# A minibinder against a 2'-5' RNA ligase

The starting design is a helical minibinder of 67 residues, modelled against a 2'-5' RNA ligase from Hyphomicrobiales. Every structure and binding effect described here is predicted by computation, not measured in a laboratory.

Target sequence: MTETTSLHSVWLLAVPEEESRLSAEVETLSRRFGTPRYRPHATLAGDLPIDAAGLASRIGAVAGGHPALTLPVVAVETGAAYFRAFYVRLAATDALTALHAAVRTAAGADPAHPFLPHVSLAYGVPPGPARDTAQAHMQAGWADRPIRFDRIAVVRSADTIPIAQWTVLQEWRLSAPN

Starting binder: MERDEDLELTEEEEEFYRELTRVAQAHGPGASMRELMEEFLQILRGDYSEEEKLEKLRKLVERLKER

The binder sits mainly on target loops. Its L9, in the N-terminal loop, and its E14 and Y17, in helix 1, cover the target's G124 to P127. Binder T21, M33 and M37 gather around the target's Y82, with M33 also reaching F83. Binder Q25, G30 and S32 hydrogen-bond to the target's I163, T160 and D159 respectively, while binder R34 forms salt bridges with the target's D47 and D159.

Each round edits the baseline, meaning the best design so far, and is judged against it.

## The N-terminal loop and helix 2

Round 1 makes L9->P, replacing a loop leucine that rests against the target's P127. Status of L9->P: predicted affinity falls far below the baseline, and the edit is dropped. No reliable pose emerges, so there are no new contacts to read. Proline both shortens the side chain's reach and restricts the backbone, and either could unsettle this loop.

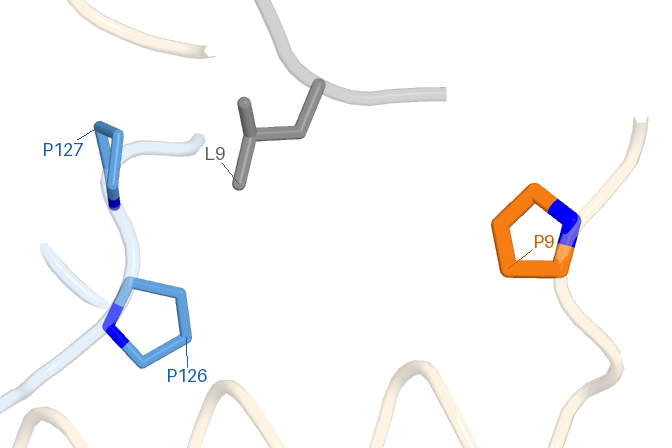
L9->P near the target's P126 and P127, with the variant laid onto the earlier pose, the old side chain gray, the new one orange and target residues blue. Each close-up shows one of several predicted models, with close polar atoms joined by dashes; only those that persist from model to model count as bonds in the text.

Round 2 makes L41->Y/Q42->E in helix 2. L41 only grazes the target's A80, and Q42 has no lasting contact with the target. The thing to know about this pair is that it greatly strengthens the predicted interaction, and both edits enter the baseline. Y41 now packs against A80, while E42 remains uninvolved. The larger ring plausibly fills a gap that leucine leaves open, but the paired change does not show which edit is responsible.

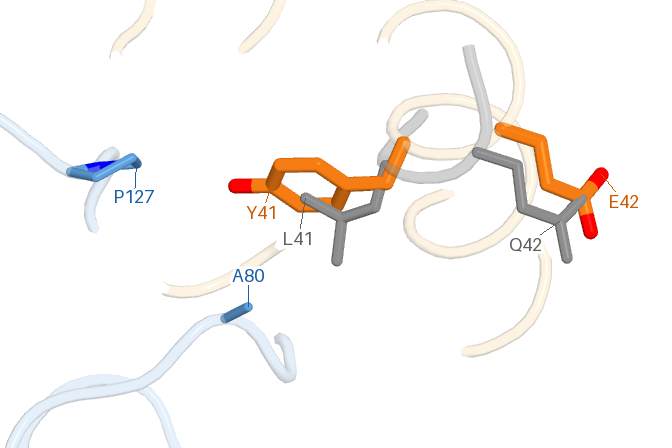
L41->Y/Q42->E, shown with the target's A80 and P127.

Round 3 tries L9->P on the new baseline, where the leucine still lies against the target's P127. Carrying this edit, the binder is predicted to bind far worse, so L9 stays. P9 only brushes the target's P127 and G128, and the pose shifts. Binder E14 leaves the target's P126, Y17 loses a hydrogen bond to the target's V125 backbone, and T21 trades the target's Y82 for T35. New contacts from binder E8 and L20 apparently cannot compensate.

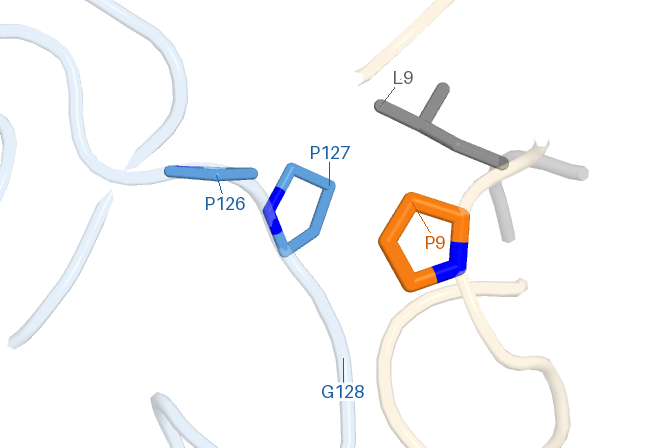
L9->P beside the target's P126, P127 and G128.

## Helix 1 at the target's P126

Round 4 makes Y17->Q. The tyrosine lies across the target's G124, V125 and P126 and hydrogen-bonds to the V125 backbone. Predicted affinity drops sharply from the baseline, and the edit is discarded. The variant has no dependable pose. Glutamine can form hydrogen bonds but lacks a broad, flat face, which suggests that the ring matters against this glycine and proline surface.

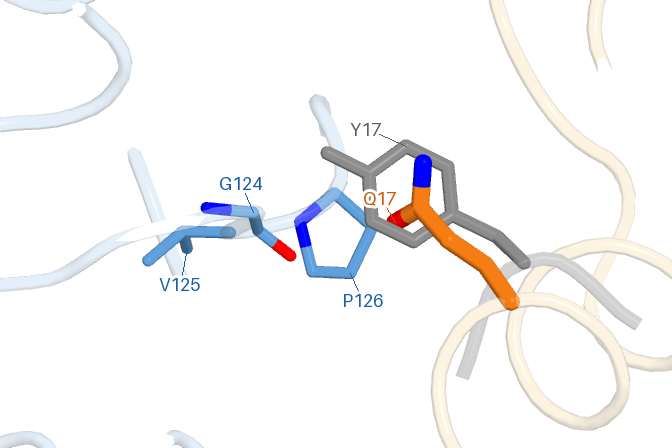
Y17->Q with the target's G124, V125 and P126.

Round 5 makes E14->A, shortening a side chain that packs against the target's P126. The edit leaves the predicted interaction about where it was, and the baseline keeps E14. A14 hardly reaches P126, and binder Y17 loses its hydrogen bond to the target's V125. Meanwhile binder R18 settles against P126 and binder D6 forms a salt bridge with the target's R131. These gains may offset the losses, or the lost contacts may contribute little.

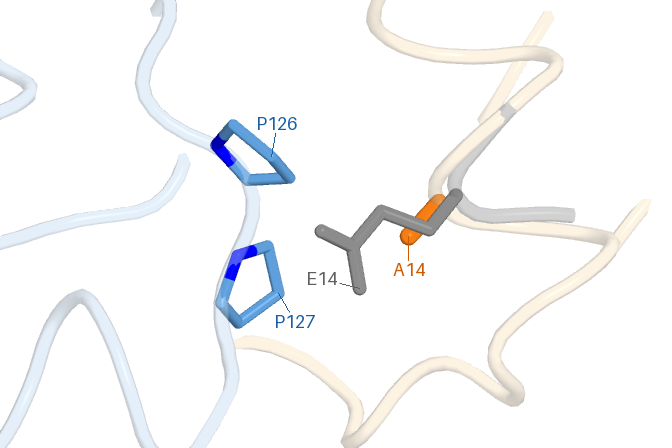
E14->A near the target's P126 and P127.

## The binder's loops and helix 3

Round 6 makes D4->Y in the N-terminal loop, where the aspartate just skims the target's A80. With this edit the binder is expected to bind better than the baseline, and Y4 is carried forward. The tyrosine makes no closer contact itself. Instead, binder M1 comes to rest on the target's A80 and A81, and binder E5 on G79, although binder R34 loses its salt bridge to the target's D47. Exchanging a charge for a ring may help the N-terminus settle over these small, nonpolar residues.

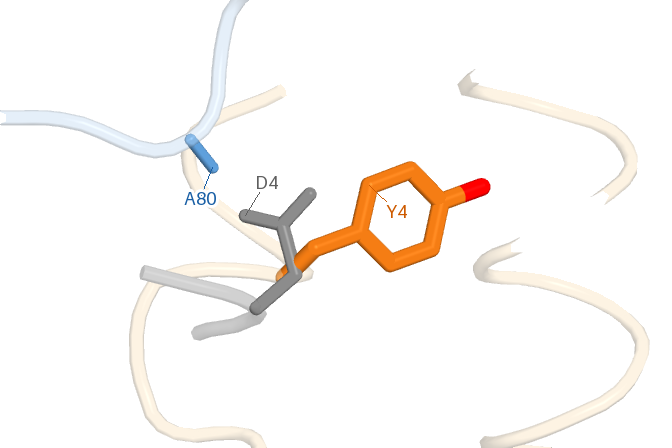
D4->Y near the target's A80.

Round 7 makes K59->E, reversing a charge in helix 3 at a position with no stable target contact. Status of K59->E: computed affinity is diminished, and the lysine stays. E59 does not engage the target either, yet binder M1 loses its packing on the target's A80 and binder E5 its hydrogen bond to that residue's backbone. The effect appears indirect, perhaps through charge balance in an already acidic binder.

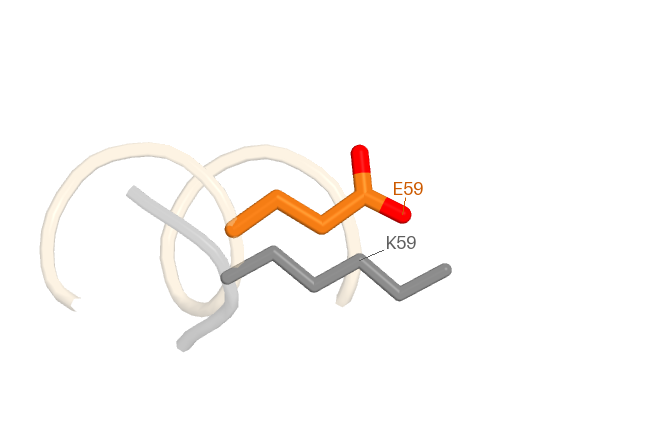
K59->E, with no target residue close enough to be drawn.

Round 8 makes A31->I in the loop before helix 2, where the alanine has only glancing contact with the target's D159 and T160. The edit strengthens the predicted interaction and joins the baseline. I31 stays just as peripheral, but binder R34 regains its salt bridge to the target's D47 and packs against F83. The branched side chain may steady the loop and so help position the arginine.

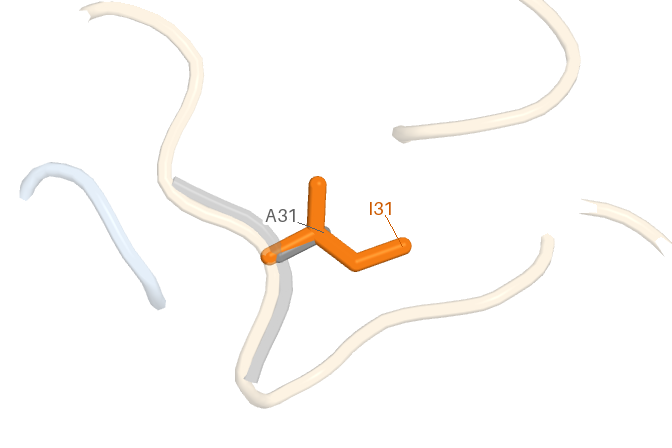
A31->I, with no target residue near enough to appear.

Round 9 applies L9->P to this baseline, again removing the leucine that covers the target's P127. Carrying it, the binder is predicted to bind much more weakly, and the edit is set aside. P9 now meets the target's P126 in a shifted pose. Binder E8 gains contact with the target's G128 and Y17 a hydrogen bond to the G124 backbone, but binder M1 and E5 lose packing on the target's G79 to A81. Across three backgrounds, proline seems incompatible with the way this loop lies on the target.

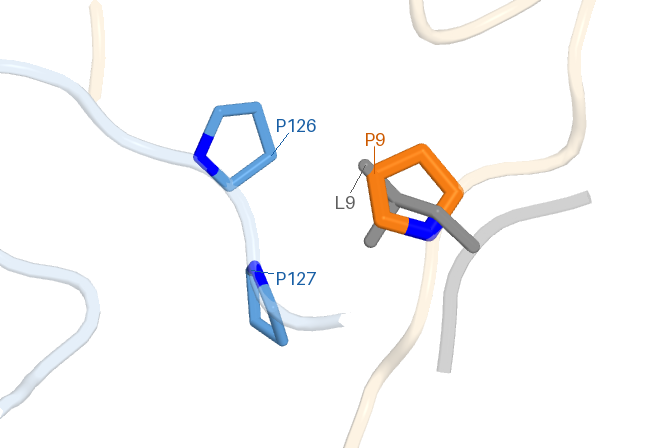
L9->P alongside the target's P126 and P127.

## Helices 1 and 2 and the loop between them

Round 10 makes Y17->A/Y41->L. Y17 covers the target's G124 to P126 and bonds to the V125 backbone, while Y41 sits on the target's A80. Predicted affinity falls steeply, so both tyrosines remain. No trustworthy pose is found. Losing the ring at position 17 could be enough, given round 4, so this result does not establish what Y41 contributes.

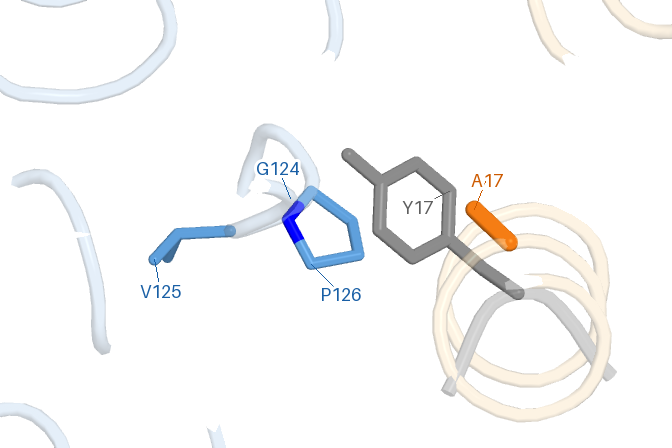
The Y17->A edit with the target's G124, V125 and P126.

Round 11 makes P29->I, replacing a loop proline that lies against the target's P162. The edit leaves modelled binding essentially unchanged and is not adopted. I29 keeps the P162 contact and also reaches the target's T4 and Q165. Touching more residues need not help, and here the added packing may merely balance the loss of proline's rigidity.

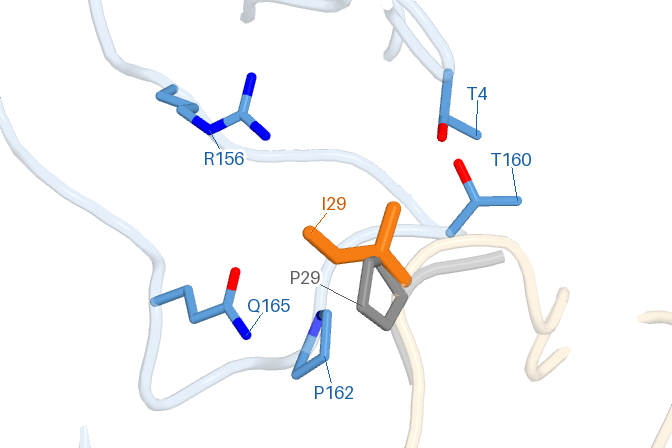
P29->I among the target's T4, R156, T160, P162 and Q165.

Round 12 makes R18->V in helix 1, where the arginine leans on the target's P126. Carrying R18->V, the binder is predicted to bind like the baseline, which stays as it is. The short valine scarcely meets P126, suggesting that neither this contact nor the positive charge is essential.

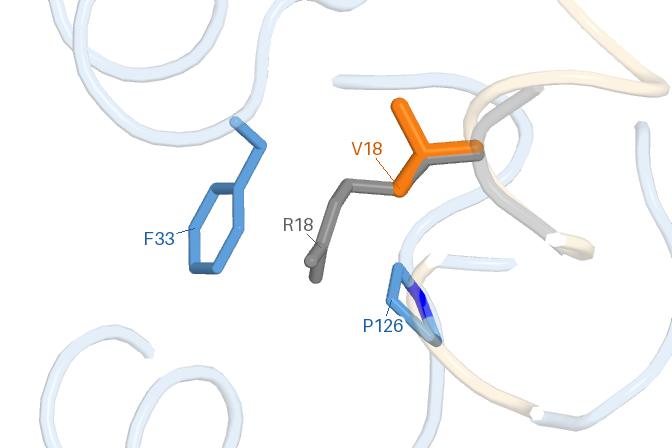
R18->V with the target's F33 and P126.

Round 13 makes E39->R, a charge reversal at a helix 2 position without a persistent target contact. Status of E39->R: predicted affinity is lower, and the edit is rejected. R39 also stays clear of the target, while binder Y17 loses its hydrogen bond to the target's V125. That bond disappeared in round 5 with no net cost, so the contacts do not readily explain the decline.

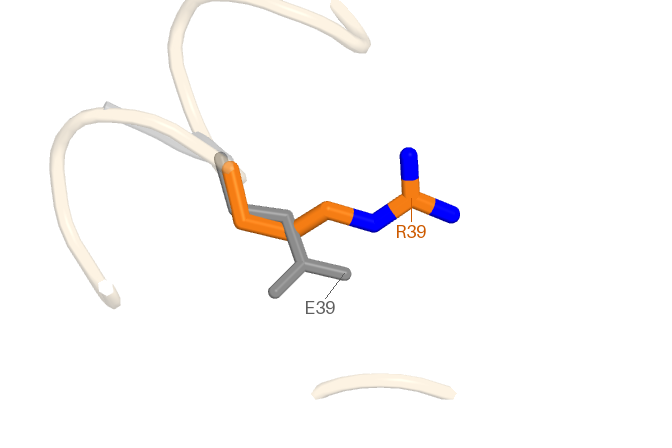
E39->R, with no target residue within drawing range.

Round 14 makes R18->L, another replacement for the arginine beside the target's P126. The predicted interaction is about the same, and R18 is retained. Leucine preserves the packing on P126 that valine largely gives up. Since both perform like arginine, this position appears tolerant of changes in length and charge.

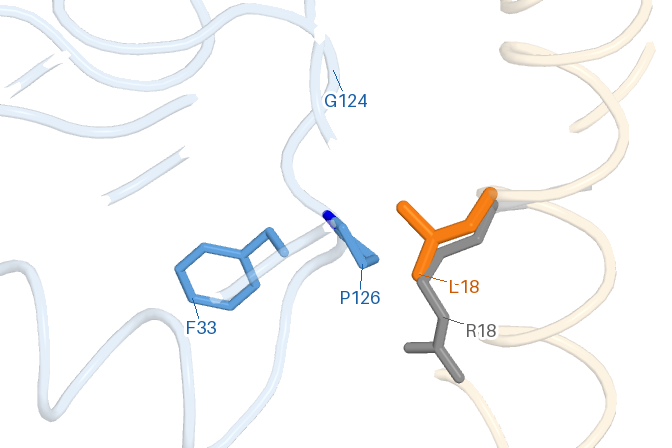
R18->L with the target's F33, G124 and P126.

Round 15 makes Y17->T, exchanging the tyrosine that spans the target's G124 to P126 and bonds to V125. With threonine, the binder is expected to bind far worse than the baseline, so Y17 stays. T17 makes only faint contact with G124 and P126. Binder M1 also leaves the target's A80 and A81, and binder R34 leaves F83. A hydroxyl on a short side chain seems no substitute for the ring, in agreement with the glutamine and alanine variants.

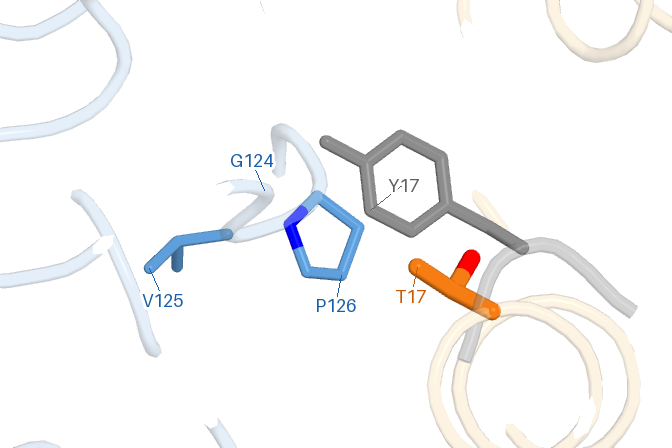
Y17->T facing the target's G124, V125 and P126.

## The target's G79 to F83 loop

Round 16 makes M33->Y in helix 2. The methionine packs against the target's Y82 and F83, and its backbone hydrogen-bonds to the target's D159. Computed affinity is greatly reduced, and the edit is dropped. Y33 keeps those contacts and adds the target's I163, but the pose moves. Binder Q25 loses its hydrogen bond to the I163 backbone, and binder M1 lifts off the target's A80 and A81. A rigid ring probably crowds a space that flexible methionine fits.

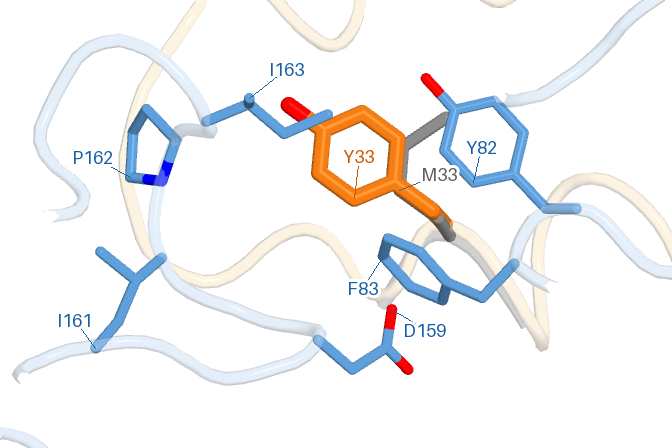
M33->Y among the target's Y82, F83, D159 and I163.

Round 17 makes E5->Q. This loop glutamate lies on the target's G79 and A80 and hydrogen-bonds to the A80 backbone. The edit leaves predicted binding much as it was, and the baseline keeps E5. Q5 reproduces the same contacts, so the negative charge appears unnecessary for them.

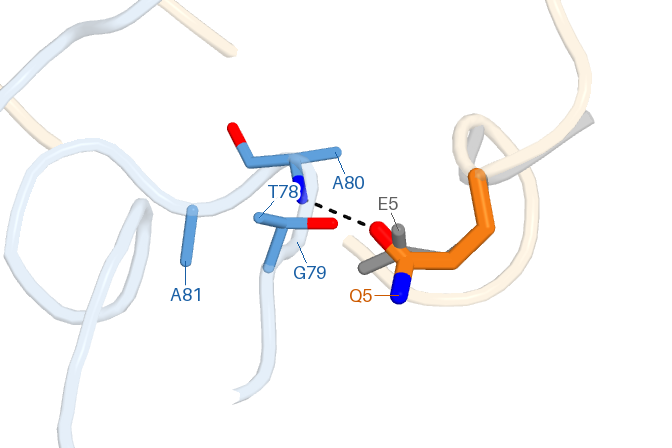
E5->Q beside the target's T78, G79, A80 and A81.

## The assembled interface

The best design is the one reached in round 8, carrying D4->Y/A31->I/L41->Y/Q42->E. It is predicted to bind far better than the starting design, with a confidently modelled interface.

Final binder: MERYEDLELTEEEEEFYRELTRVAQAHGPGISMRELMEEFYEILRGDYSEEEKLEKLRKLVERLKER

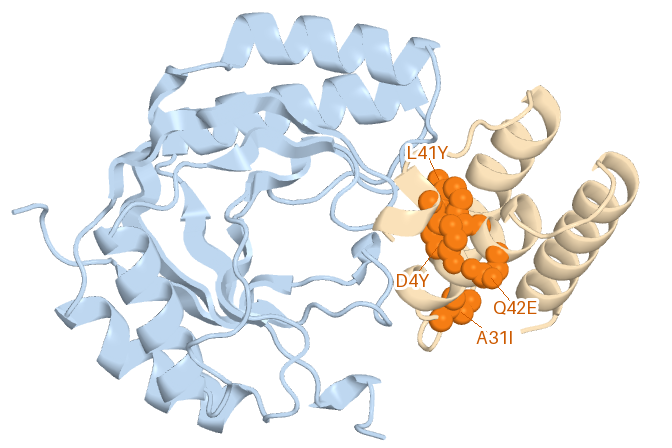
The whole final complex, with the target pale blue, the binder pale orange and the side chains that differ from the start as orange spheres.

## What the target asks of a binder

The predictions favor nonpolar cover for the target's G124 to P127 loop, with tyrosine at binder position 17 and leucine at 9. Against the target's Y82 and F83, they favor flexible methionine over tyrosine at binder position 33. Binder T21 and M37 complete that patch, and Q25, G30, S32 and R34 supply hydrogen bonds and salt bridges nearby, though none of these is tested by an edit.

Around the target's G79 to A81, the favored arrangement has binder Y41, introduced together with E42, and an N-terminus lying against the target. Binder Y4 and I31 seem to help indirectly, by positioning other residues. Binder positions 5, 14, 18 and 29 tolerate the replacements tried.

The predictions argue against proline at binder position 9, small or nonaromatic polar side chains at 17, and tyrosine at 33. They also disfavor the charge reversals at binder positions 39 and 59, even though neither residue holds a contact with the target.